Q: What is the starting design, and how does it sit on its target?

A: It is a nanobody against a heavy-metal-associated domain-containing protein from Actinomycetes.

Target: MTEKLVLKVQGMDCAGCEQRLTAAVQRLEGVRSAAADHATGVLEVELASGSDREAVTARVSEAGYTVTDQEARS

Starting nanobody: QVQLAESGGGLVQAGGSLRLSCAASGRTDSIFLMGWFRQAPGKERDFVAGILVSVGRTYYADSVKGRFTITRDNYKNTLYLQMDSLKPEDTAVYYCKGKLKDRDTGIYDDVWGQGTLVTVSS

A model of the two together, with the target as the first chain:
Amino acid sequence: MTEKLVLKVQGMDCAGCEQRLTAAVQRLEGVRSAAADHATGVLEVELASGSDREAVTARVSEAGYTVTDQEARS
Amino acid sequence: QVQLAESGGGLVQAGGSLRLSCAASGRTDSIFLMGWFRQAPGKERDFVAGILVSVGRTYYADSVKGRFTITRDNYKNTLYLQMDSLKPEDTAVYYCKGKLKDRDTGIYDDVWGQGTLVTVSS
């Protein structure tokens, strides 16, 4: 019913950055949850099946961060 | 409530090995990422290694890559740090961290252990 999207993100260097990025991603349709950690650069997004995974990476870029690696797991 | 308890610290000679453990208890299903940090005297707390709970992907600071290995026992909710080829520069208090995912509020809190001292002598 859901799938997890794991992104490696550059430019996230503080807890405030984590909160801004997760809030921006959480607003996307189909996102059930988002969690980020700036020490590792990890953003984990839980998506409803059939959701637009590219919208997530676009939102990350719009927020001013760079996606450097992507691994989807279901 | 999540609680973390580290063990395994001690004195070891340069070139030696040590394994740290971090036992997690309480509502551990809220943990999104676990990791090890270290703080040398007069320094800020630095990231050492992390593991993403959902998929087991690992992350390392450049200074420890190839020497340290982070693992997690899902059944025991215990995080490990295997430290090989230790250097005097690795001397620090090592802290276990859990990053919590609060589904109700969306606010994420860090939980820290008490710390365990690792001293590497030349």
């Amino acid at each position: 019913m859901t799938e997890k999207l794991v992104l490696k993100v550059q430019g996230m260097d503080c807890a405030g950055c984590e909160q801004r990025l997760t809030a921006a991603v959480q607003r996307l349709e189909g996102v059930r949850s988002a969690a980020a950690d700036h020490a590792t650069g990890v953003l984990e997004v839980e998506l409803a099946s059939g959701s637009d995974r590219e919208a997530v990476t676009a939102r990350v870029s719009e927020a001013g961060y760079t996606v450097t690696d992507q691994e989807a797991r279901s | 409530q999540v609680q973390l308890a580290e063990s395994g610290g001690g004195l070891v000679q340069a070139g030696g090995s040590l394994r740290l453990s971090c036992a997690a208890s309480g509502r551990t299903d809220s943990i999104f990422l676990m990791g090890w940090f270290r703080q040398a005297p007069g320094k800020e707390r630095d990231f050492v290694a992390g593991i993403l709970v959902s998929v087991g992907r690992t992350y390392y600071a450049d200074s420890v890559k190839g020497r340290f290995t982070i693992t997690r026992d899902n059944y025991k909710n215990t995080l490990y740090l295997q430290m090989d080829s230790l250097k005097p520069e690795d001397t620090a208090v090592y802290y276990c961290k859990g990053k919590l995912k609060d589904r109700d509020t969306g606010i994420y809190d860090d939980v820290w252990g008490q710390g365990t001292l690792v001293t590497v002598s030349s």

Numbering is sequential along each chain, with no antibody scheme. All structures and binding effects here are computed, not measured.

The nanobody lies across the target's strands and a neighbouring loop. Its CDR1 and CDR2 cover target Val6, Ala35 and Val42, framework Phe37 and Phe47 meet target Ala39, and CDR3 lysines pair with target Glu18 and Asp37. Each round mutates the nanobody parent, the best design so far.

Q: What happens in round one, with Phe32Trp, Leu52Asp, Arg57Lys and Tyr59His?

A: Phe32 covers target Ala35, Ala36, Asp37, Val42 and Glu44. Leu52 touches target Val6 and Val42, Arg57 pairs with Asp69 and Glu71, and Tyr59 rests on Thr40 and Val42. The set is predicted to be very harmful, and no reliable pose emerges. Placing aspartate against two valines may be costly, though no mutation is isolated.

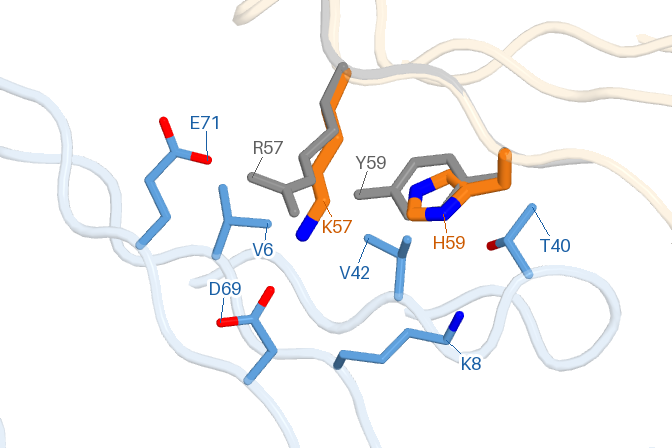
Tyr59His and Arg57Lys overlaid on the parent's pose near target Thr40, Val42, Asp69 and Glu71, with old side chains gray, new ones orange and target residues blue. The close-ups each come from a single predicted structure, whose polar contacts are dashed; some don't hold up in repeat predictions, and the text doesn't count them.

Q: And Tyr108Leu, in CDR3?

A: Tyr108 touches target Ala35 and hydrogen-bonds to the Ala34 backbone. This mutation is predicted to be helpful and enters the parent. Leu108 keeps Ala35, reaches helix residues Glu18 and Gln19, and bonds to Gln19 through its own backbone. The smaller, branched side chain probably fits better between helix and strand.

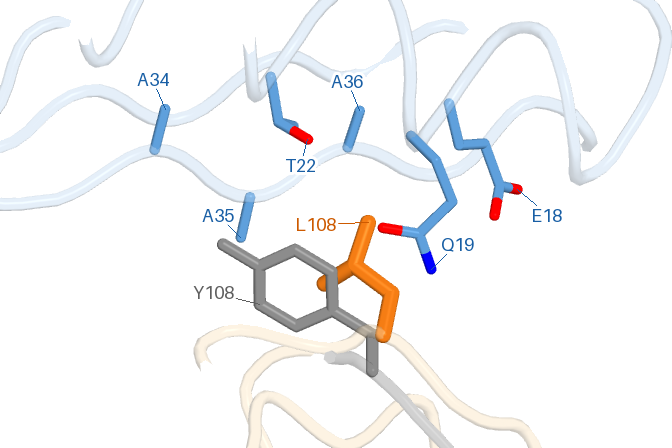
Tyr108Leu near target Glu18, Gln19, Ala34 and Ala35.

Q: What about Val55Tyr with Lys101Arg?

A: Val55 touches only target Arg73, while Lys101 lies on Ala34 and Ala35, bonding to the Ala34 backbone. Together they are predicted to be helpful, and both are kept. Tyr55 spans target Lys4, Val6 and Arg73 and bonds to the Arg73 backbone, while Arg101 adds a bond to Gln26. Wider coverage or the extra bonds could explain the gain.

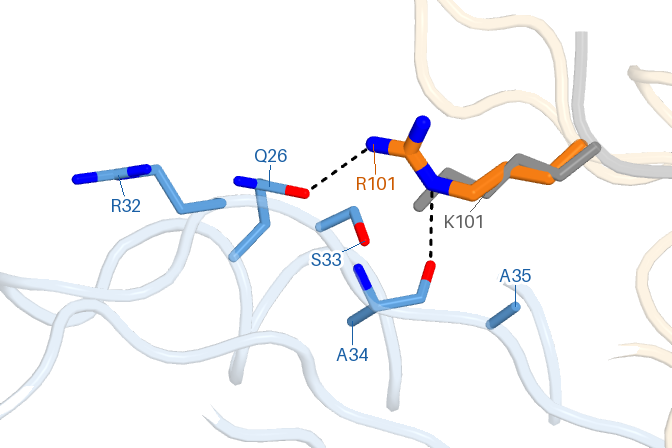
Lys101Arg near target Gln26, Ser33, Ala34 and Ala35.

Q: How do Arg101Phe and Leu108Tyr fare?

A: Arg101 bonds to target Gln26 and the Ala34 backbone, and Leu108 contacts Glu18, Gln19, Ala35 and Ala36. The pair is predicted to be strongly harmful, leaving the pose uncertain. Phenylalanine cannot make those side-chain bonds, and tyrosine undoes the earlier gain, so both may contribute.

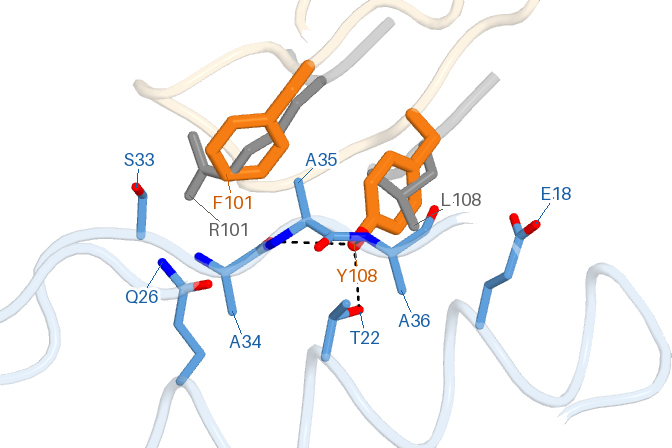
Leu108Tyr and Arg101Phe near target Glu18, Gln26, Ala34 and Ala35.

Q: Next come Tyr55Val, Arg57Gly, Arg101Leu and Leu108Tyr.

A: Tyr55 covers target Lys4, Val6 and Arg73, Arg57 pairs with Glu71, Arg101 bonds to Gln26 and Ala34, and Leu108 spans helix and strand. This combination is predicted to be very harmful. Val55 retains only Arg73, Gly57 has no stable contact, and Leu101 grazes Ala35. Tyr108 gains bonds to the target backbone, apparently too little to compensate.

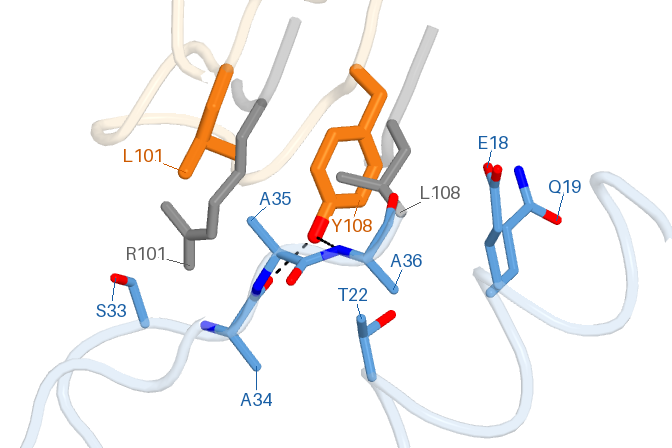
Leu108Tyr and Arg101Leu near target Gln19, Thr22, Ala34 and Ala35.

Q: What do Leu52Asn and Lys99Tyr do?

A: Leu52 rests on target Val6, and Lys99 forms salt bridges with Glu18 and Asp37. The change is predicted to be severely harmful, with no dependable pose. Plausibly, asparagine suits the valine poorly and the two acids miss their positive partner.

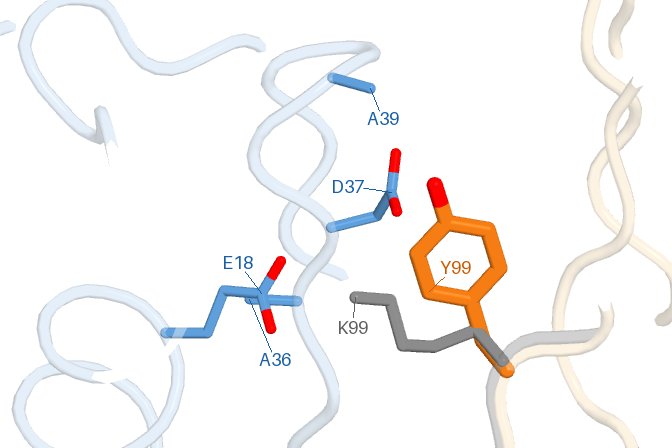
Lys99Tyr overlaid on the parent's pose near target Glu18 and Asp37.

Q: And Phe32Trp, Tyr55Asn, Tyr59Phe and Gly106Leu together?

A: Phe32 touches target Ala35, Ala36 and Glu44, Tyr55 covers Lys4, Val6 and Arg73, Tyr59 meets Thr40 and Val42, and Gly106 brushes Gln19. These are predicted to be harmful. Trp32 and Phe59 widen their contacts, but Asn55 only skims target Val6 and Glu71, and Leu106 finds no lasting partner. Losing the ring at 55 is one likely cost.

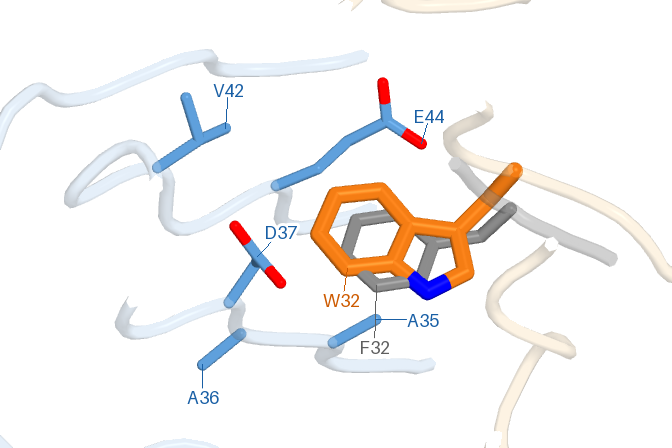
Phe32Trp near target Ala35, Asp37, Val42 and Glu44.

Q: What about Arg57Leu alone?

A: Arg57 forms a salt bridge with target Glu71. Replacing it is predicted to be harmless, with about the same result, and the parent stays. Leu57 lies against Glu71, while nanobody Arg101 and Arg103 gain bridges to target Glu44 and Glu46. The original bridge seems dispensable, or those gains offset its loss.

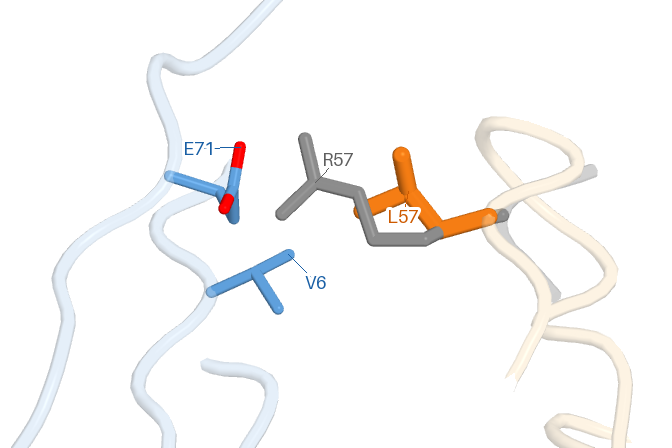
Arg57Leu near target Val6 and Glu71.

Q: And Arg57Asn with Leu108Tyr?

A: Arg57 pairs with target Glu71, and Leu108 touches Glu18, Gln19, Ala35 and Ala36. This pair is predicted to be harmful. Asn57 hydrogen-bonds to Glu71, while Tyr108 loses Gln19. Since leucine outperforms tyrosine at 108 in a single swap, that reversal is the likelier cause.

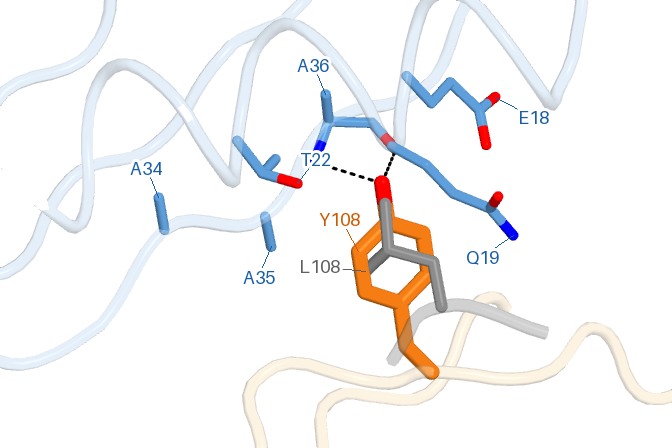
Leu108Tyr near target Glu18, Gln19, Ala35 and Ala36.

Q: How do Phe32Trp and Ile107Phe compare with the parent?

A: Phe32 sits on target Ala35, Ala36 and Glu44, and Ile107 just reaches Gln19. They are predicted to be harmful. Trp32 adds contacts and a bond to Glu44, whereas Phe107 makes no steady contact. Nanobody Arg101 loses its bond to target Ala34, and Leu108 loses Ala36, so the extra bulk may unsettle CDR3.

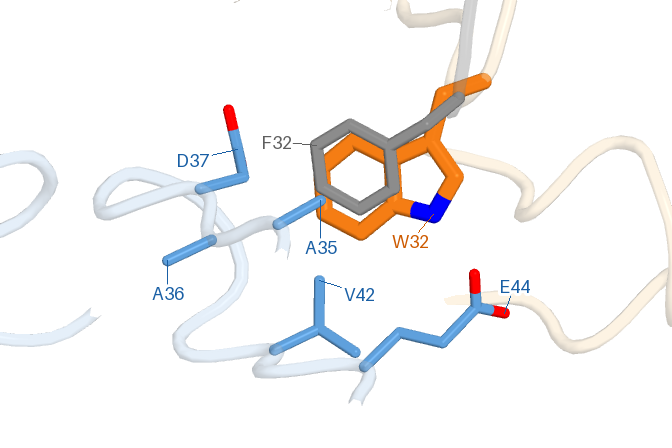
Phe32Trp near target Ala35, Ala36, Val42 and Glu44.

Q: What does Leu33Val do?

A: Leu33 touches target Asp37, Thr40 and Val42. Shortening it is predicted to be harmless but brings no clear gain, so it is not kept. Val33 retains only Asp37, while nanobody Phe32 picks up Val42, perhaps compensating.

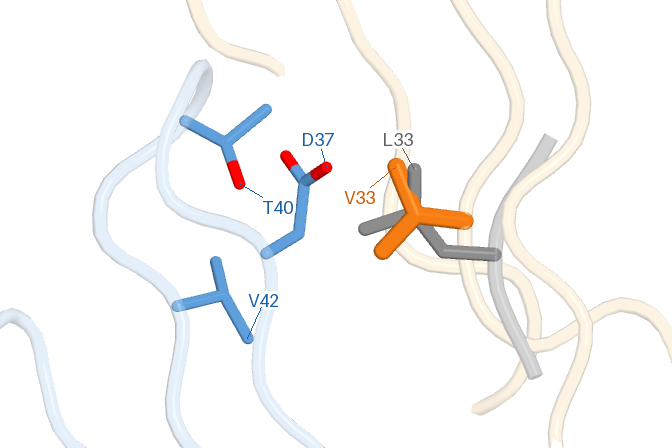
Leu33Val near target Asp37, Thr40 and Val42.

Q: What about Tyr55Trp, Arg57Leu, Arg101His and Asp109Thr?

A: Tyr55 covers target Lys4, Val6 and Arg73, Arg57 pairs with Glu71, and Arg101 bonds to Gln26 and Ala34. Asp109 has no stable contact. The set is predicted to be helpful, and all four enter the parent.

Trp55 extends to target Glu71 and Ala72 and bonds to Glu44. His101 keeps the Ala34 backbone bond, Leu57 makes only faint contact, and Thr109 stays clear. Nanobody Arg103 also engages target Ser33 and Glu46. The broad tryptophan ring is a plausible contributor, but the credit cannot be divided.

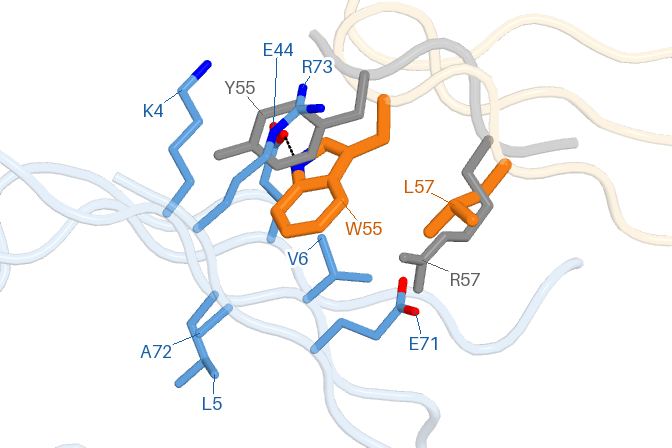
Tyr55Trp and Arg57Leu near target Lys4, Val6, Glu44, Glu71 and Arg73.

Q: And Phe32Tyr?

A: Phe32 covers target Ala35, Ala36, Asp37, Val42 and Glu44. Adding one hydroxyl is predicted to be very harmful, and the pose becomes unreliable. The site may lack room or a bonding partner for that oxygen.

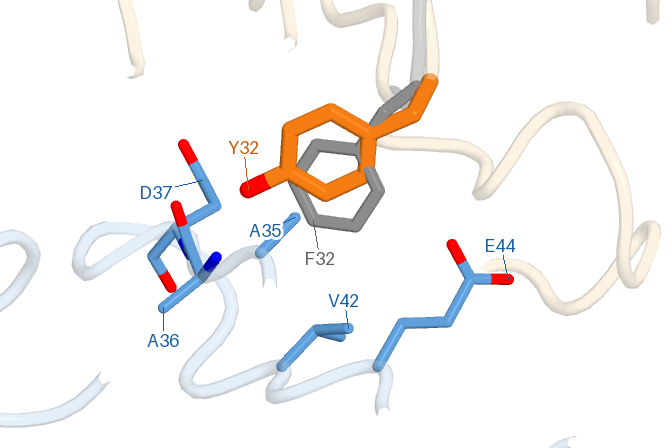
Phe32Tyr overlaid on the parent's pose near target Ala35, Asp37, Val42 and Glu44.

Q: What happens with Phe32Leu, Leu52Phe, Lys97Arg and Leu108Thr?

A: Phe32 occupies that same patch, Leu52 touches target Val6 and Val42, Lys97 pairs with Asp37, and Leu108 spans helix and strand. The group is predicted to be strongly harmful, with no trustworthy pose. Reshaping three hydrophobic contacts at once probably spoils the fit.

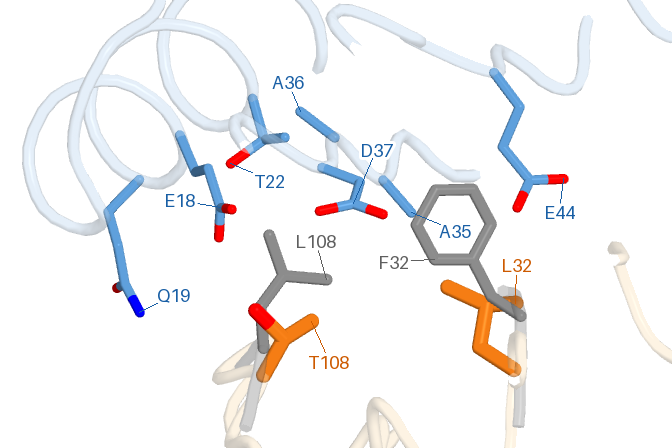
Phe32Leu and Leu108Thr near target Glu18, Gln19, Ala35 and Glu44.

Q: And Leu33Phe with Arg103Gln?

A: Leu33 touches target Asp37, Thr40 and Val42, while Arg103 bonds to Ser33 and pairs with Glu46. The two are predicted to be very harmful. Phe33 loses Val42, and Gln103 only brushes its former partners. Crowding at 33, the lost salt bridge, or both could be responsible.

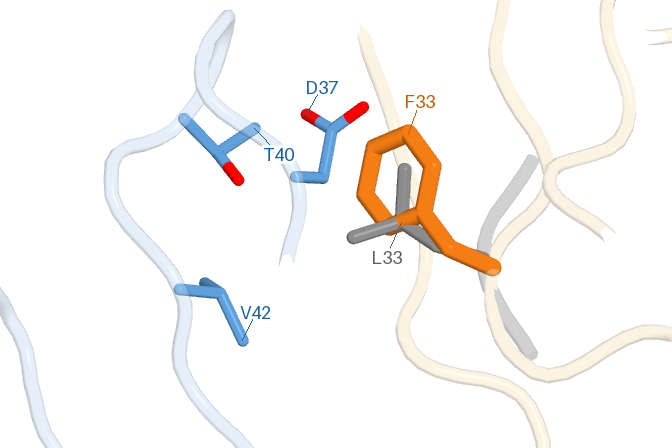
Leu33Phe near target Asp37, Thr40 and Val42.

Q: How about Tyr59Gln, Lys99Arg, Arg103Ile and Leu108Lys?

A: Tyr59 lies on target Lys8, Thr40 and Val42, Lys99 pairs with Glu18 and Asp37, Arg103 engages Ser33 and Glu46, and Leu108 reaches the helix. This set is predicted to be severely harmful, and no clear pose remains. Lost hydrophobic packing and the missing charge at 103 may both matter.

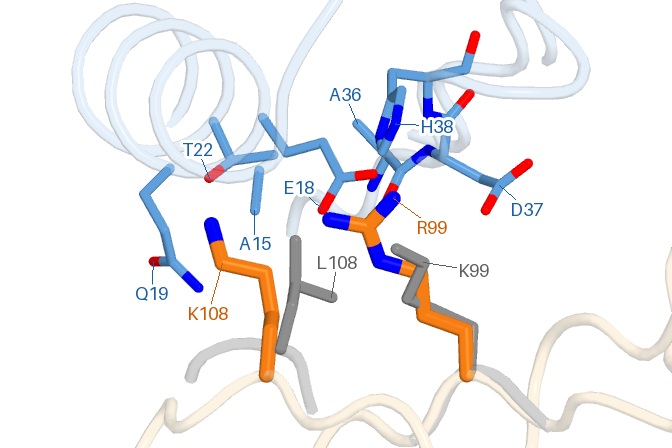
Leu108Lys and Lys99Arg overlaid on the parent's pose near target Glu18, Gln19 and Asp37.

Q: What does Phe32Glu do?

A: Phe32 covers target Ala35, Ala36 and Val42, along with Asp37 and Glu44. Glutamate here is predicted to be very harmful, again without a reliable pose. It removes the ring and likely puts a negative charge between two acids.

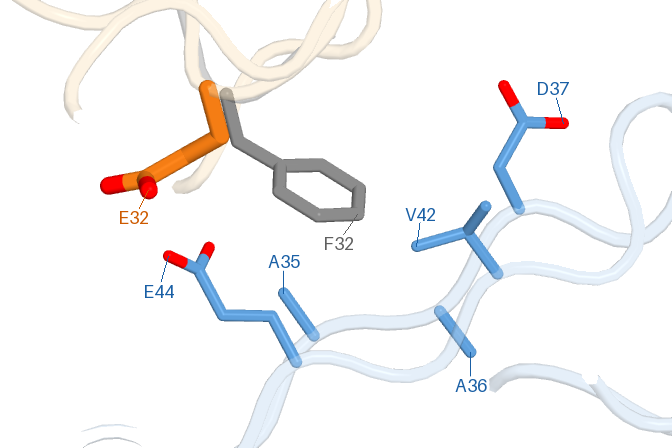
Phe32Glu near target Ala35, Asp37, Val42 and Glu44.

Q: Which design is best overall?

A: The parent from round twelve, carrying Val55Trp, Arg57Leu, Lys101His, Tyr108Leu and Asp109Thr relative to the start. Its modelled interface is confident, and its predicted binding is far better than the starting design's.

Final nanobody: QVQLAESGGGLVQAGGSLRLSCAASGRTDSIFLMGWFRQAPGKERDFVAGILVSWGLTYYADSVKGRFTITRDNYKNTLYLQMDSLKPEDTAVYYCKGKLHDRDTGILTDVWGQGTLVTVSS

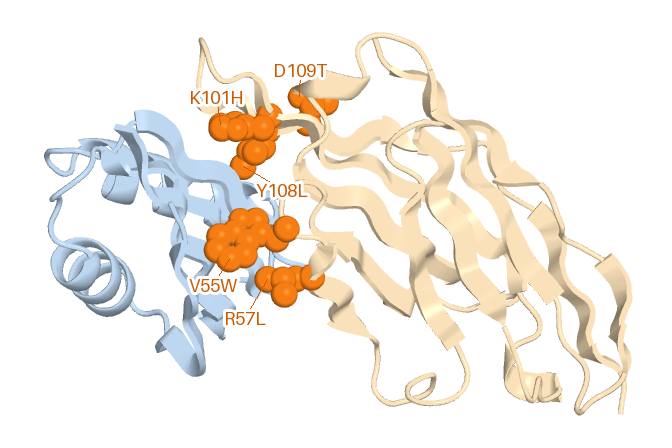
The final complex, with the target pale blue, the nanobody pale orange and side chains that differ from the start as orange spheres.

Q: What does this target want from a binder?

A: The predictions favor hydrophobic cover for its strands: nanobody Phe32 over target Ala35, Ala36 and Val42, Leu52 on Val6 and Val42, and Leu108 between Ala35 and the helix. Aromatics at nanobody 55 and 59 extend that cover toward target Arg73 and Thr40.

They also favor positive partners for its acids, with nanobody Lys97 and Lys99 at target Asp37, Lys99 at Glu18, and Arg103 at Glu46, plus a hydrogen-bond donor at 101 for the target's Ala34 backbone. Most of these preferences rest on combined mutations and are less certain than those at 32 and 108.

Leucine at 57 and valine at 33 appear tolerated. The predictions argue against tyrosine or glutamate at 32 and tyrosine at 108 and, more tentatively, against tryptophan at 32, polar residues at 52, small ones at 55 and purely hydrophobic ones at 101.